An arginine on a helix of the target, hydroxymyristoyl-ACP dehydratase from a Flavobacteriales bacterium, lay at the centre of the site addressed by this antibody Fv, with a strand on one side and a short loop on the other. All structures and outcomes reported here were computed from a structural model and, although plausible, have not been checked by experiment.

Target sequence: MDAACRSLFHVETFAPLTEGRGWQARAVMNEQHPILQGHFPDRPVMPGVAMVQLAGALLSRGLGRPVHLRSSRVIKFLSPLEPATGTVLDLTLRVTGEEGDSVTCDVSGSCGDRAVFSIKGGFGPLPA

Starting Fv: VH: QVQLKQSGPGLVQPSQSLSITCTVSGFSLTDHYVHWVRQSPGKGLEWLGVIWELGDSTYNTPFTSRLSINKDNSKSQVFFKMNSLQSNDTAIYYCARGGDSDKRAFAYWGQGTLVTVSA VL: DILLTQSPVILSVSPGERVSFSCRASQSVSKNLHWYQQRTNGSPRLLIKYASKLESGIPSRFSGSGSGTDFTLSINSVESEDIADYYCQQSGQDIYTFGAGTKLELK

The predicted pose of the binder on its target:
Amino acid sequence: MDAACRSLFHVETFAPLTEGRGWQARAVMNEQHPILQGHFPDRPVMPGVAMVQLAGALLSRGLGRPVHLRSSRVIKFLSPLEPATGTVLDLTLRVTGEEGDSVTCDVSGSCGDRAVFSIKGGFGPLPA
Amino acid sequence: QVQLKQSGPGLVQPSQSLSITCTVSGFSLTDHYVHWVRQSPGKGLEWLGVIWELGDSTYNTPFTSRLSINKDNSKSQVFFKMNSLQSNDTAIYYCARGGDSDKRAFAYWGQGTLVTVSA
Amino acid sequence: DILLTQSPVILSVSPGERVSFSCRASQSVSKNLHWYQQRTNGSPRLLIKYASKLESGIPSRFSGSGSGTDFTLSINSVESEDIADYYCQQSGQDIYTFGAGTKLELK
């Protein structure tokens, strides 16, 4: 599990979806994180890779085994996640398929009404 | 060497609180979950809850109102606190960790902490 | 919560015999079922994970099978050190549960 998402977010809630296989979560930005503190203020320091890693960590929790994004059909970063515009990221992780140790998952993340990112992709173990 | 070492026990009076510290070594609390399980003569093995690597916790339904699990990553310590103990809370309490790849199967266990709640 | 029913409550066998332990779940857990051994005064010891995967360091006389709701732990030739209680545990939902156990004893 990559260290960036571990210290950038605190998970407030994590629960199964009411319908279908998957999970929903609420994660809160750690505003005091050095990555968010030490760079130009004109560019969001919450990198897209950190949100992808958070999705991987949450999916790993739901599945009970470590998985990482291995392939993607679509990744969209729809708006920045920055302290000034909101610190709460709500995620939905919906499993849409499974093959071997890998799953196909649709992930969406939003801050209030505002869409932040989405992934349609394959998650699986790292290669040996 | 993965190890989980639990702080000592108590004789606890009814309605008081229980606190147990699980000190871990050989792994980081940022990489693994720590579960709590108790074993009593009346109910056998009971899963109580887990603290996730990201610092949030999930509790078994009967314990949500009185159980709190927290951690300090830098001290490698997990803190178990349960309030309002009654005699049927007498049990051996364990902290446990899953395997590296099979995180829901408890490969590592603490030595257990016997907790006796006086009548 | 998913109820795990273990049977029988007690198994009495002679050394060298094959034994089987049953665990039935009240609803499907797929392969998310694990087996533990607990000797007197000891912590539980993981034997089998995900129905059939032998945990590292566990003797090969132990094996597991099953999926869904019916699961079996087997010891193909019981040794005196196998005298213990045996428990199944499911992880198919967010709330984990254990069976009540089966005691293995020698005749």
């Amino acid at each position: 599990m990559d260290a960036a998402c571990r210290s950038l977010f605190h998970v407030e809630t994590f629960a199964p979806l009411t319908e279908g296989r998957g999970w929903q979560a609420r994660a809160v930005m750690n505003e005091q994180h050095p990555i968010l503190q030490g760079h130009f203020p004109d560019r969001p320091v919450m990198p897209g890779v950190a949100m992808v890693q958070l999705a991987g960590a949450l999916l790993s929790r739901g599945l009970g085994r470590p998985v990482h994004l291995r392939s993607s059909r679509v990744i969209k970063f729809l708006s920045p996640l920055e302290p000034a515009t909101g610190t709460v990221l709500d995620l939905t992780l919906r499993v849409t398929g499974e093959e071997g140790d890998s799953v196909t998952c649709d992930v969406s993340g939003s801050c209030g009404d505002r869409a932040v990112f989405s992934i349609k992709g394959g998650f699986g173990p790292l290669p040996a | 060497q993965v190890q989980l070492k639990q702080s000592g026990p108590g004789l606890v009076q009814p309605s008081q609180s229980l606190s147990i510290t699980c000190t871990v070594s050989g792994f980081s609390l940022t990489d693994h979950y720590v579960h709590w399980v108790r074993q009593s003569p009346g109910k056998g093995l009971e899963w109580l809850g887990v603290i996730w690597e990201l610092g949030d916790s999930t509790y078994n339904t009967p314990f949500t109102s009185r159980l709190s699990i927290n951690k300090d990553n830098s001290k490698s310590q997990v803190f178990f606190k349960m309030n309002s103990l009654q005699s049927n809370d007498t049990a051996i309490y364990y902290c446990a960790r899953g395997g590296d790849s099979d995180k829901r199967a408890f490969a590592y266990w603490g030595q257990g902490t016997l907790v006796t709640v006086s009548a | 919560d998913i109820l795990l029913t273990q049977s029988p409550v007690i198994l009495s066998v002679s050394p060298g015999e094959r034994v089987s332990f049953s665990c039935r779940a009240s609803q499907s857990v797929s392969k998310n079922l694990h087996w533990y051994q607990q000797r007197t005064n000891g912590s539980p010891r993981l034997l089998i994970k995900y129905a059939s995967k032998l945990e590292s360091g566990i003797p090969s006389r132990f094996s597991g099978s099953g999926s869904g709701t019916d699961f079996t732990l087997s010891i193909n030739s019981v040794e005196s050190e196998d005298i213990a209680d045996y428990y199944c545990q499911q992880s198919g939902q967010d709330i984990y549960t254990f069976g009540a156990g089966t005691k293995l004893e020698l005749k």

Residues are numbered sequentially along each chain, not by an antibody scheme. Binder residues carry the prefix VH or VL, and all others belong to the target.

In the starting model, the central arginine, R61, lay against VH Y33 and VH W52 and formed salt bridges with VH E53 and VH D56. Another arginine, R6, paired with VH D31 and hydrogen-bonded to the backbone of VH T30. VH L54 rested against R6 and V11, while VH K103 and VH R104 met the end of the R61 helix and the loop beyond it. VL D94 touched P16. Each variant was made from, and compared with, the best design at that point, termed the parent.

Variant 1 carried VH K103Y in CDR-H3 and ranked better, becoming the parent. The lysine had made a main-chain hydrogen bond with the backbone of G64 and leaned on P66. Tyrosine kept that bond and spread across S60, G64, R65 and P66. Wider coverage of the loop probably outweighed the accompanying loss of the VH E53 salt bridge to R61 and the VL D94 contact with P16.

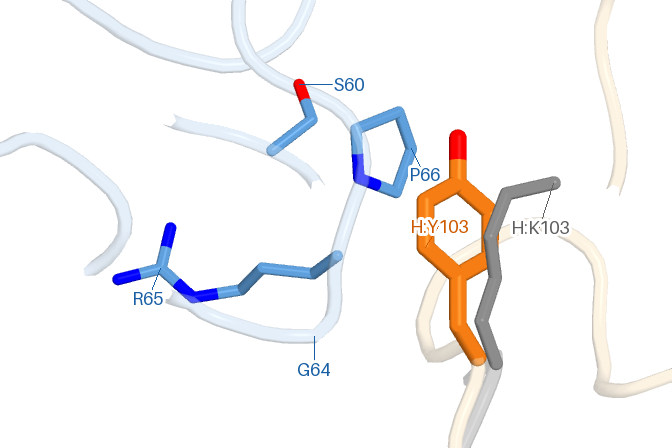
VH K103Y beside S60, G64, R65 and P66, with the old side chain in gray, the new one in orange and target residues in blue. In every panel, a dashed line is a polar contact in that particular model; a bond that most other predictions lack is treated as absent in the text.

Variant 2 combined VH S101E and VH R104A, both in CDR-H3, and was predicted to bind far worse. The serine had only grazed R65 and P66, whereas the arginine had hydrogen-bonded to the backbone of R61 and G62 and lain against G64. The variant could not be placed reliably on the target. Loss of the arginine's bonds was the likelier cause, although the two changes were not separated.

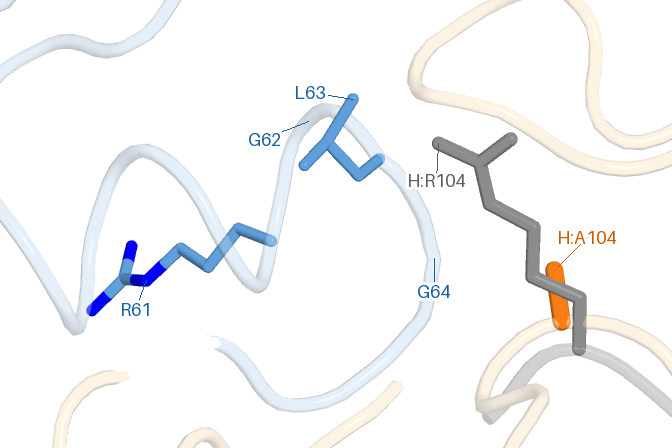
VH R104A with target residues R61, G62, L63 and G64.

Variant 3 paired VH L54P in CDR-H2 with VH R104S, and the calculation strongly disfavored it. No dependable binding geometry emerged. Proline may have distorted the loop that held leucine against R6 and V11, and serine was probably too short to reach the backbone of R61 and G62. Either change could have been responsible.

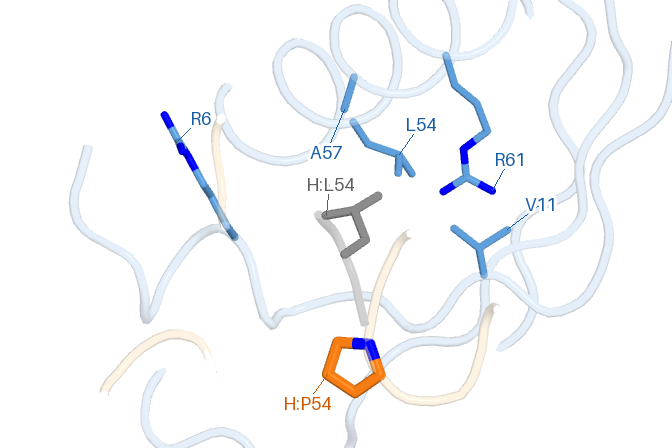
VH L54P, superposed on the parent's pose, near target residues R6, V11, L54, A57 and R61.

With VH Y103V, variant 4 had a much lower predicted affinity. The tyrosine's contacts with S60 and the G64 to P66 loop gave way to an uncertain placement of the Fv. Valine is short and branches at its β-carbon, so it may have both covered less of the loop and hindered the main-chain bond to G64.

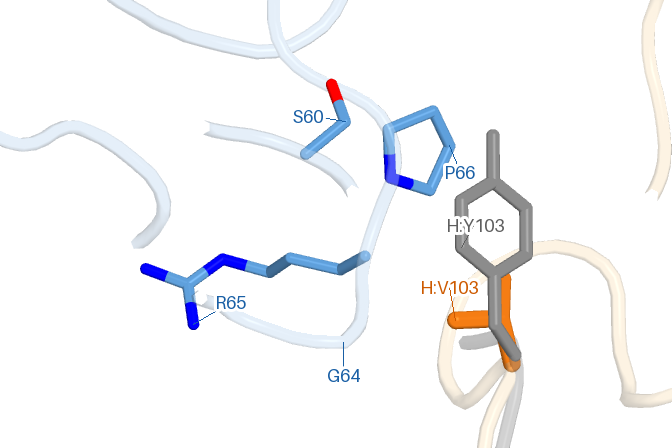
VH Y103V next to S60, G64, R65 and P66 of the target.

Variant 5, VH Y103I, also ranked far worse and yielded no well-defined complex. Isoleucine is larger than valine but shares its β-branch. Since both lysine and tyrosine had supported the bond to G64, the result suggested that hydrophobicity alone was insufficient and that bulk next to the backbone was poorly tolerated.

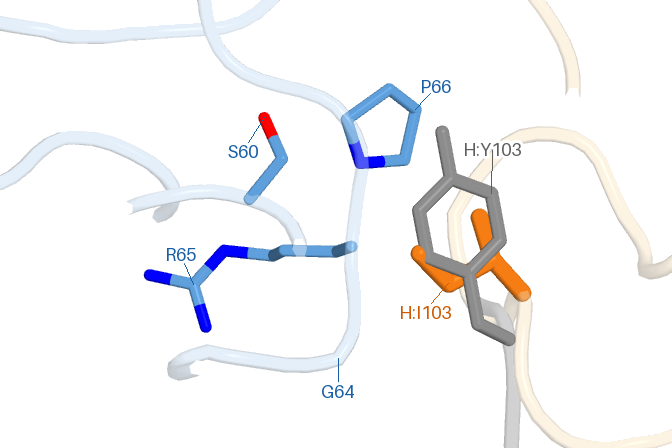
VH Y103I and the target's S60, G64, R65 and P66.

Variant 6 introduced VH D31E in CDR-H1 together with VH Y103L, and the modelled interface improved. Both changes were carried forward. Leucine gave up the contact with S60 but retained the backbone bond to G64 and the packing along G64, R65 and P66, consistent with its branch lying further from the main chain. Glutamate only brushed R6, where aspartate had formed a salt bridge, while VH E53 regained its salt bridge to R61. The gain could not be assigned to either change alone.

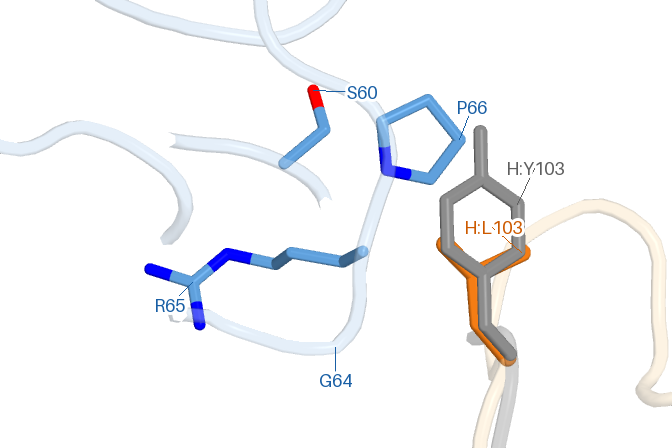
VH Y103L alongside target residues S60, G64, R65 and P66.

In variant 7, VH L54N lowered the predicted affinity. Leucine's packing on R6 and V11 was replaced by hydrogen bonds from the asparagine's backbone to S7 and from its side chain to the backbone of F9. VH D56 also gained bonds to H10 and the V11 backbone. However, VH T30 lost its bond to R6, and R61 lost both its contact with VH Y33 and its salt bridge with VH E53. The new polar contacts apparently did not repay the looser hold on the arginines.

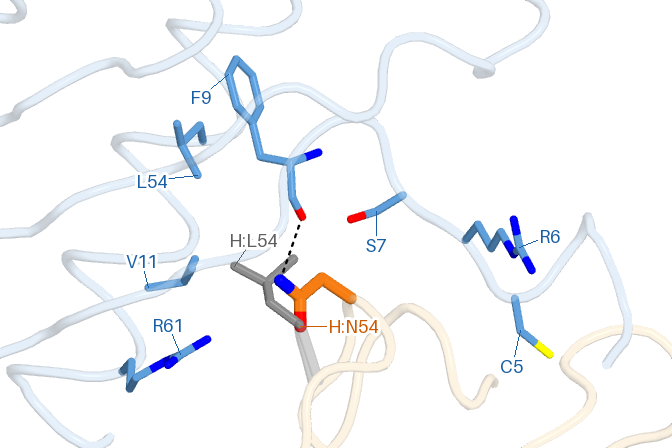
VH L54N among target residues R6, S7, F9, V11 and R61.

Variant 8, VH L54F, was favored by the calculation and became the parent. Where leucine had reached only R6 and V11, phenylalanine also contacted C5, F9 and the target's helical residues L54, A57 and L58. Its backbone formed hydrogen bonds with H10 and with the main chain of V11. The ring appeared to fill a largely hydrophobic pocket between strand and helices, seating CDR-H2 against the strand.

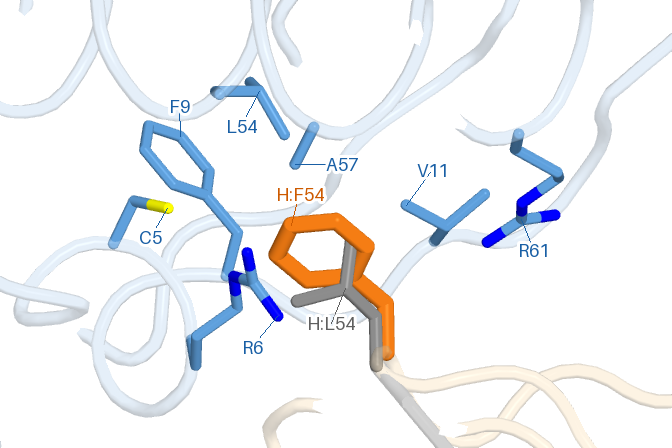
VH L54F with C5, R6, F9, V11, L54, A57 and R61 of the target.

Variant 9 made two changes in CDR-H2, VH F54Q and VH D56L, and was predicted to bind much worse. Its position on the target was too uncertain for contacts to be read. The changes removed both the ring from the pocket and an aspartate that had touched V11 and paired with R61. Each loss was plausibly costly, but their shares were unresolved.

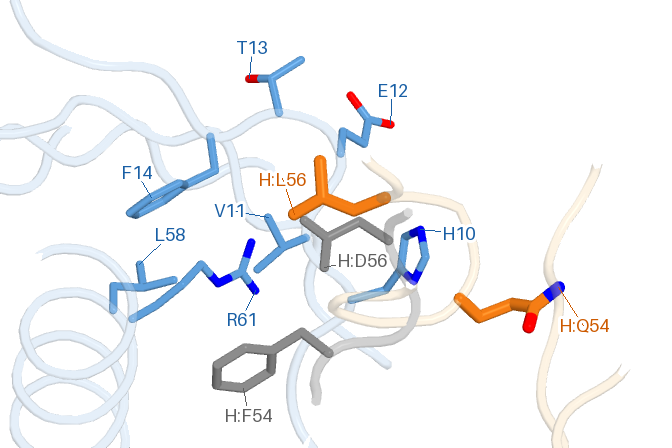
VH F54Q and VH D56L, overlaid on the parent's pose, near target residues H10, V11, F14, L58 and R61.

Variant 10 carried VL D94E in CDR-L3 and ranked about level with the parent, which was retained. The aspartate had been only marginally in contact with P16, and glutamate found no stable partner. VH T30 also ceased to pack against R6. The indifference to side-chain length fitted a position at the rim of the interface.

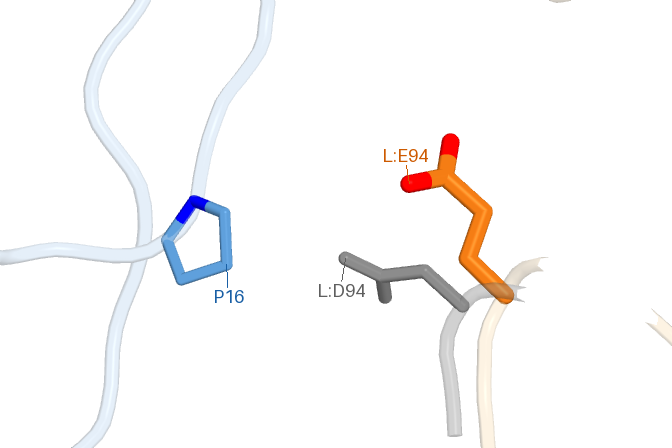
VL D94E beside the target's P16.

For variant 11, which joined VH D56N to VH R104W, predicted affinity was far lower, and the model settled on no reliable arrangement. Asparagine lacks the charge that had paired with R61. Tryptophan is rigid and bulky and probably could not reproduce arginine's bonds to the backbone of R61 and G62. Neither effect was isolated.

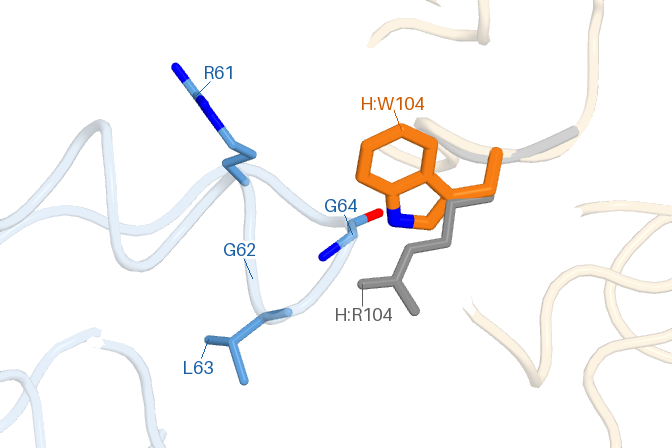
VH R104W, placed on the parent's pose, with target residues R61, G62, L63 and G64.

Variant 12 combined VH F54L with VH L103Y, and the modelled interface deteriorated sharply. Leucine again touched only R6 and V11, without the deeper pocket contacts or the backbone bonds to H10 and V11. Tyrosine made the same loop contacts as the leucine it replaced. This pointed to the emptied pocket as the main cost, though a contribution from VH L103Y could not be excluded.

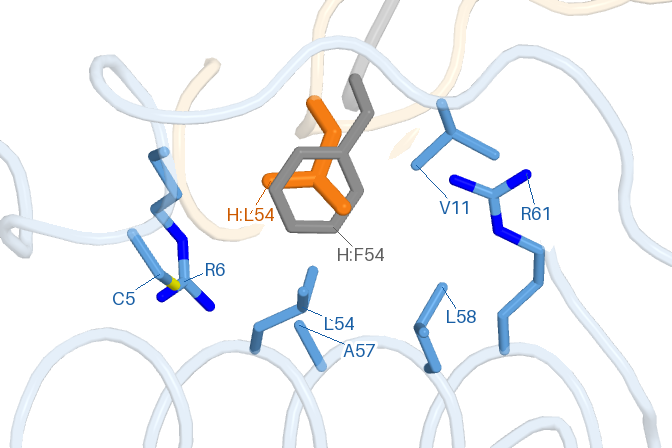
VH F54L amid target residues C5, R6, V11, L54, A57, L58 and R61.

Variant 13, with VH F54Q and the CDR-H3 change VH D102S, ranked far worse. Glutamine touched V11 and target L54 but lost the rest of the pocket and the backbone bonds to the strand, and VH T30 disengaged from R6. Serine, like the aspartate before it, scarcely reached G64. A flexible polar side chain in a hydrophobic pocket was therefore the more probable explanation, although the changes were made together.

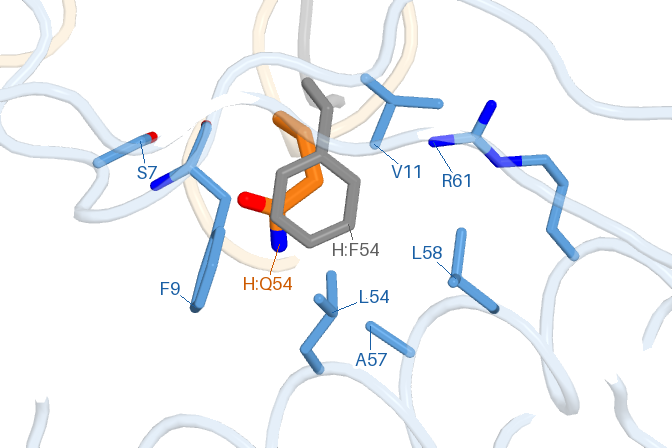
VH F54Q with the target's S7, F9, V11, L54, A57, L58 and R61.

The single change in variant 14, VH R104G, was strongly disfavored by the calculation. Glycine made no hydrogen bonds to R61 or G62 and hardly met G64. Elsewhere, VH Y33 left R61 and VH T30 left R6. New contacts of VH E31 with A3 and VH L103 with S60, and a salt bridge from VH E53 to R6, did not compensate. Backbone carbonyls at the end of a helix suit a positively charged hydrogen-bond donor, and the arginine probably anchored CDR-H3 there. Glycine may also have loosened the loop.

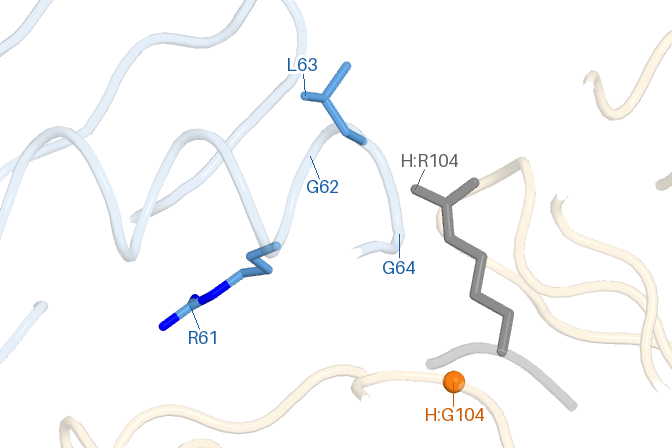
VH R104G next to R61, G62, L63 and G64 of the target.

Variant 15, VH F54Y, left predicted affinity essentially unchanged and did not replace the parent. Tyrosine preserved the backbone bonds to H10 and V11 and the contacts with target F9, V11, L54 and A57. It exchanged C5, R6 and L58 for S7, and VH T30 no longer packed against R6. The pocket seemed to accommodate the hydroxyl without benefiting from it.

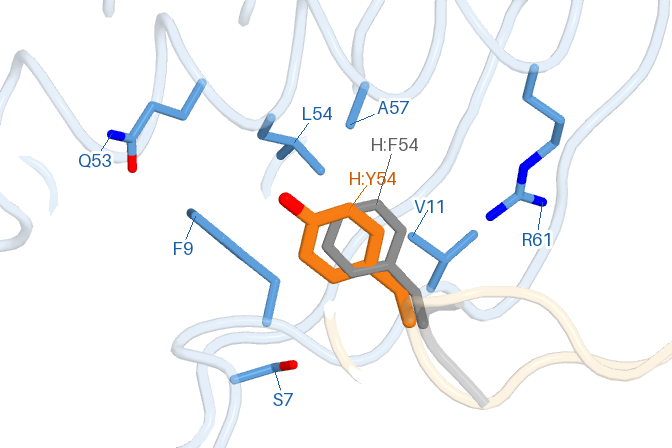
VH F54Y among target residues S7, F9, V11, Q53, L54, A57 and R61.

The best design overall was variant 8, which differed from the start by VH D31E, VH L54F and VH K103L. It ranked far better than the starting Fv, and its interface was predicted with confidence.

Final Fv: VH: QVQLKQSGPGLVQPSQSLSITCTVSGFSLTEHYVHWVRQSPGKGLEWLGVIWEFGDSTYNTPFTSRLSINKDNSKSQVFFKMNSLQSNDTAIYYCARGGDSDLRAFAYWGQGTLVTVSA VL: DILLTQSPVILSVSPGERVSFSCRASQSVSKNLHWYQQRTNGSPRLLIKYASKLESGIPSRFSGSGSGTDFTLSINSVESEDIADYYCQQSGQDIYTFGAGTKLELK

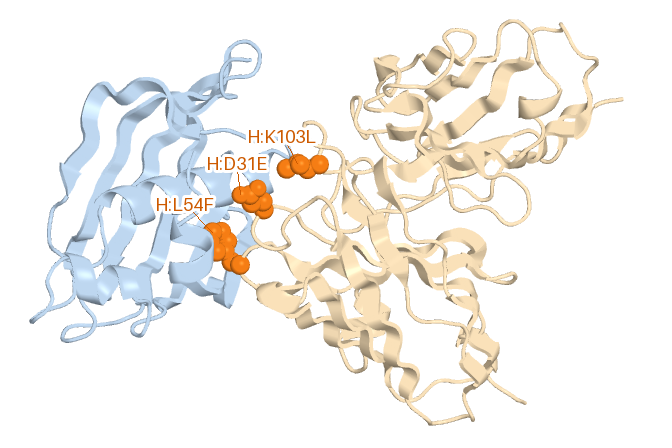
The whole final complex, with the target in pale blue, the binder in pale orange and side chains that differ from the start as orange spheres.

Taken together, the predictions favored an interface carried by VH. At VH 54 they preferred an aromatic ring, phenylalanine or about equally tyrosine, in the pocket lined by target F9, V11, L54 and A57. Around R61, the best model kept aromatic side chains at VH 33 and VH 52 and acidic ones at VH 53 and VH 56, although none was varied alone. At VH 103, leucine or tyrosine covered the G64 to P66 loop while preserving the main-chain bond to G64. At VH 104, arginine bonded to the end of the helix, and every variant lacking it ranked far worse. The calculation disfavored β-branched residues at VH 103 and smaller or amide side chains at VH 54, even when these brought new hydrogen bonds, and it was indifferent to a conservative change at the peripheral VL 94.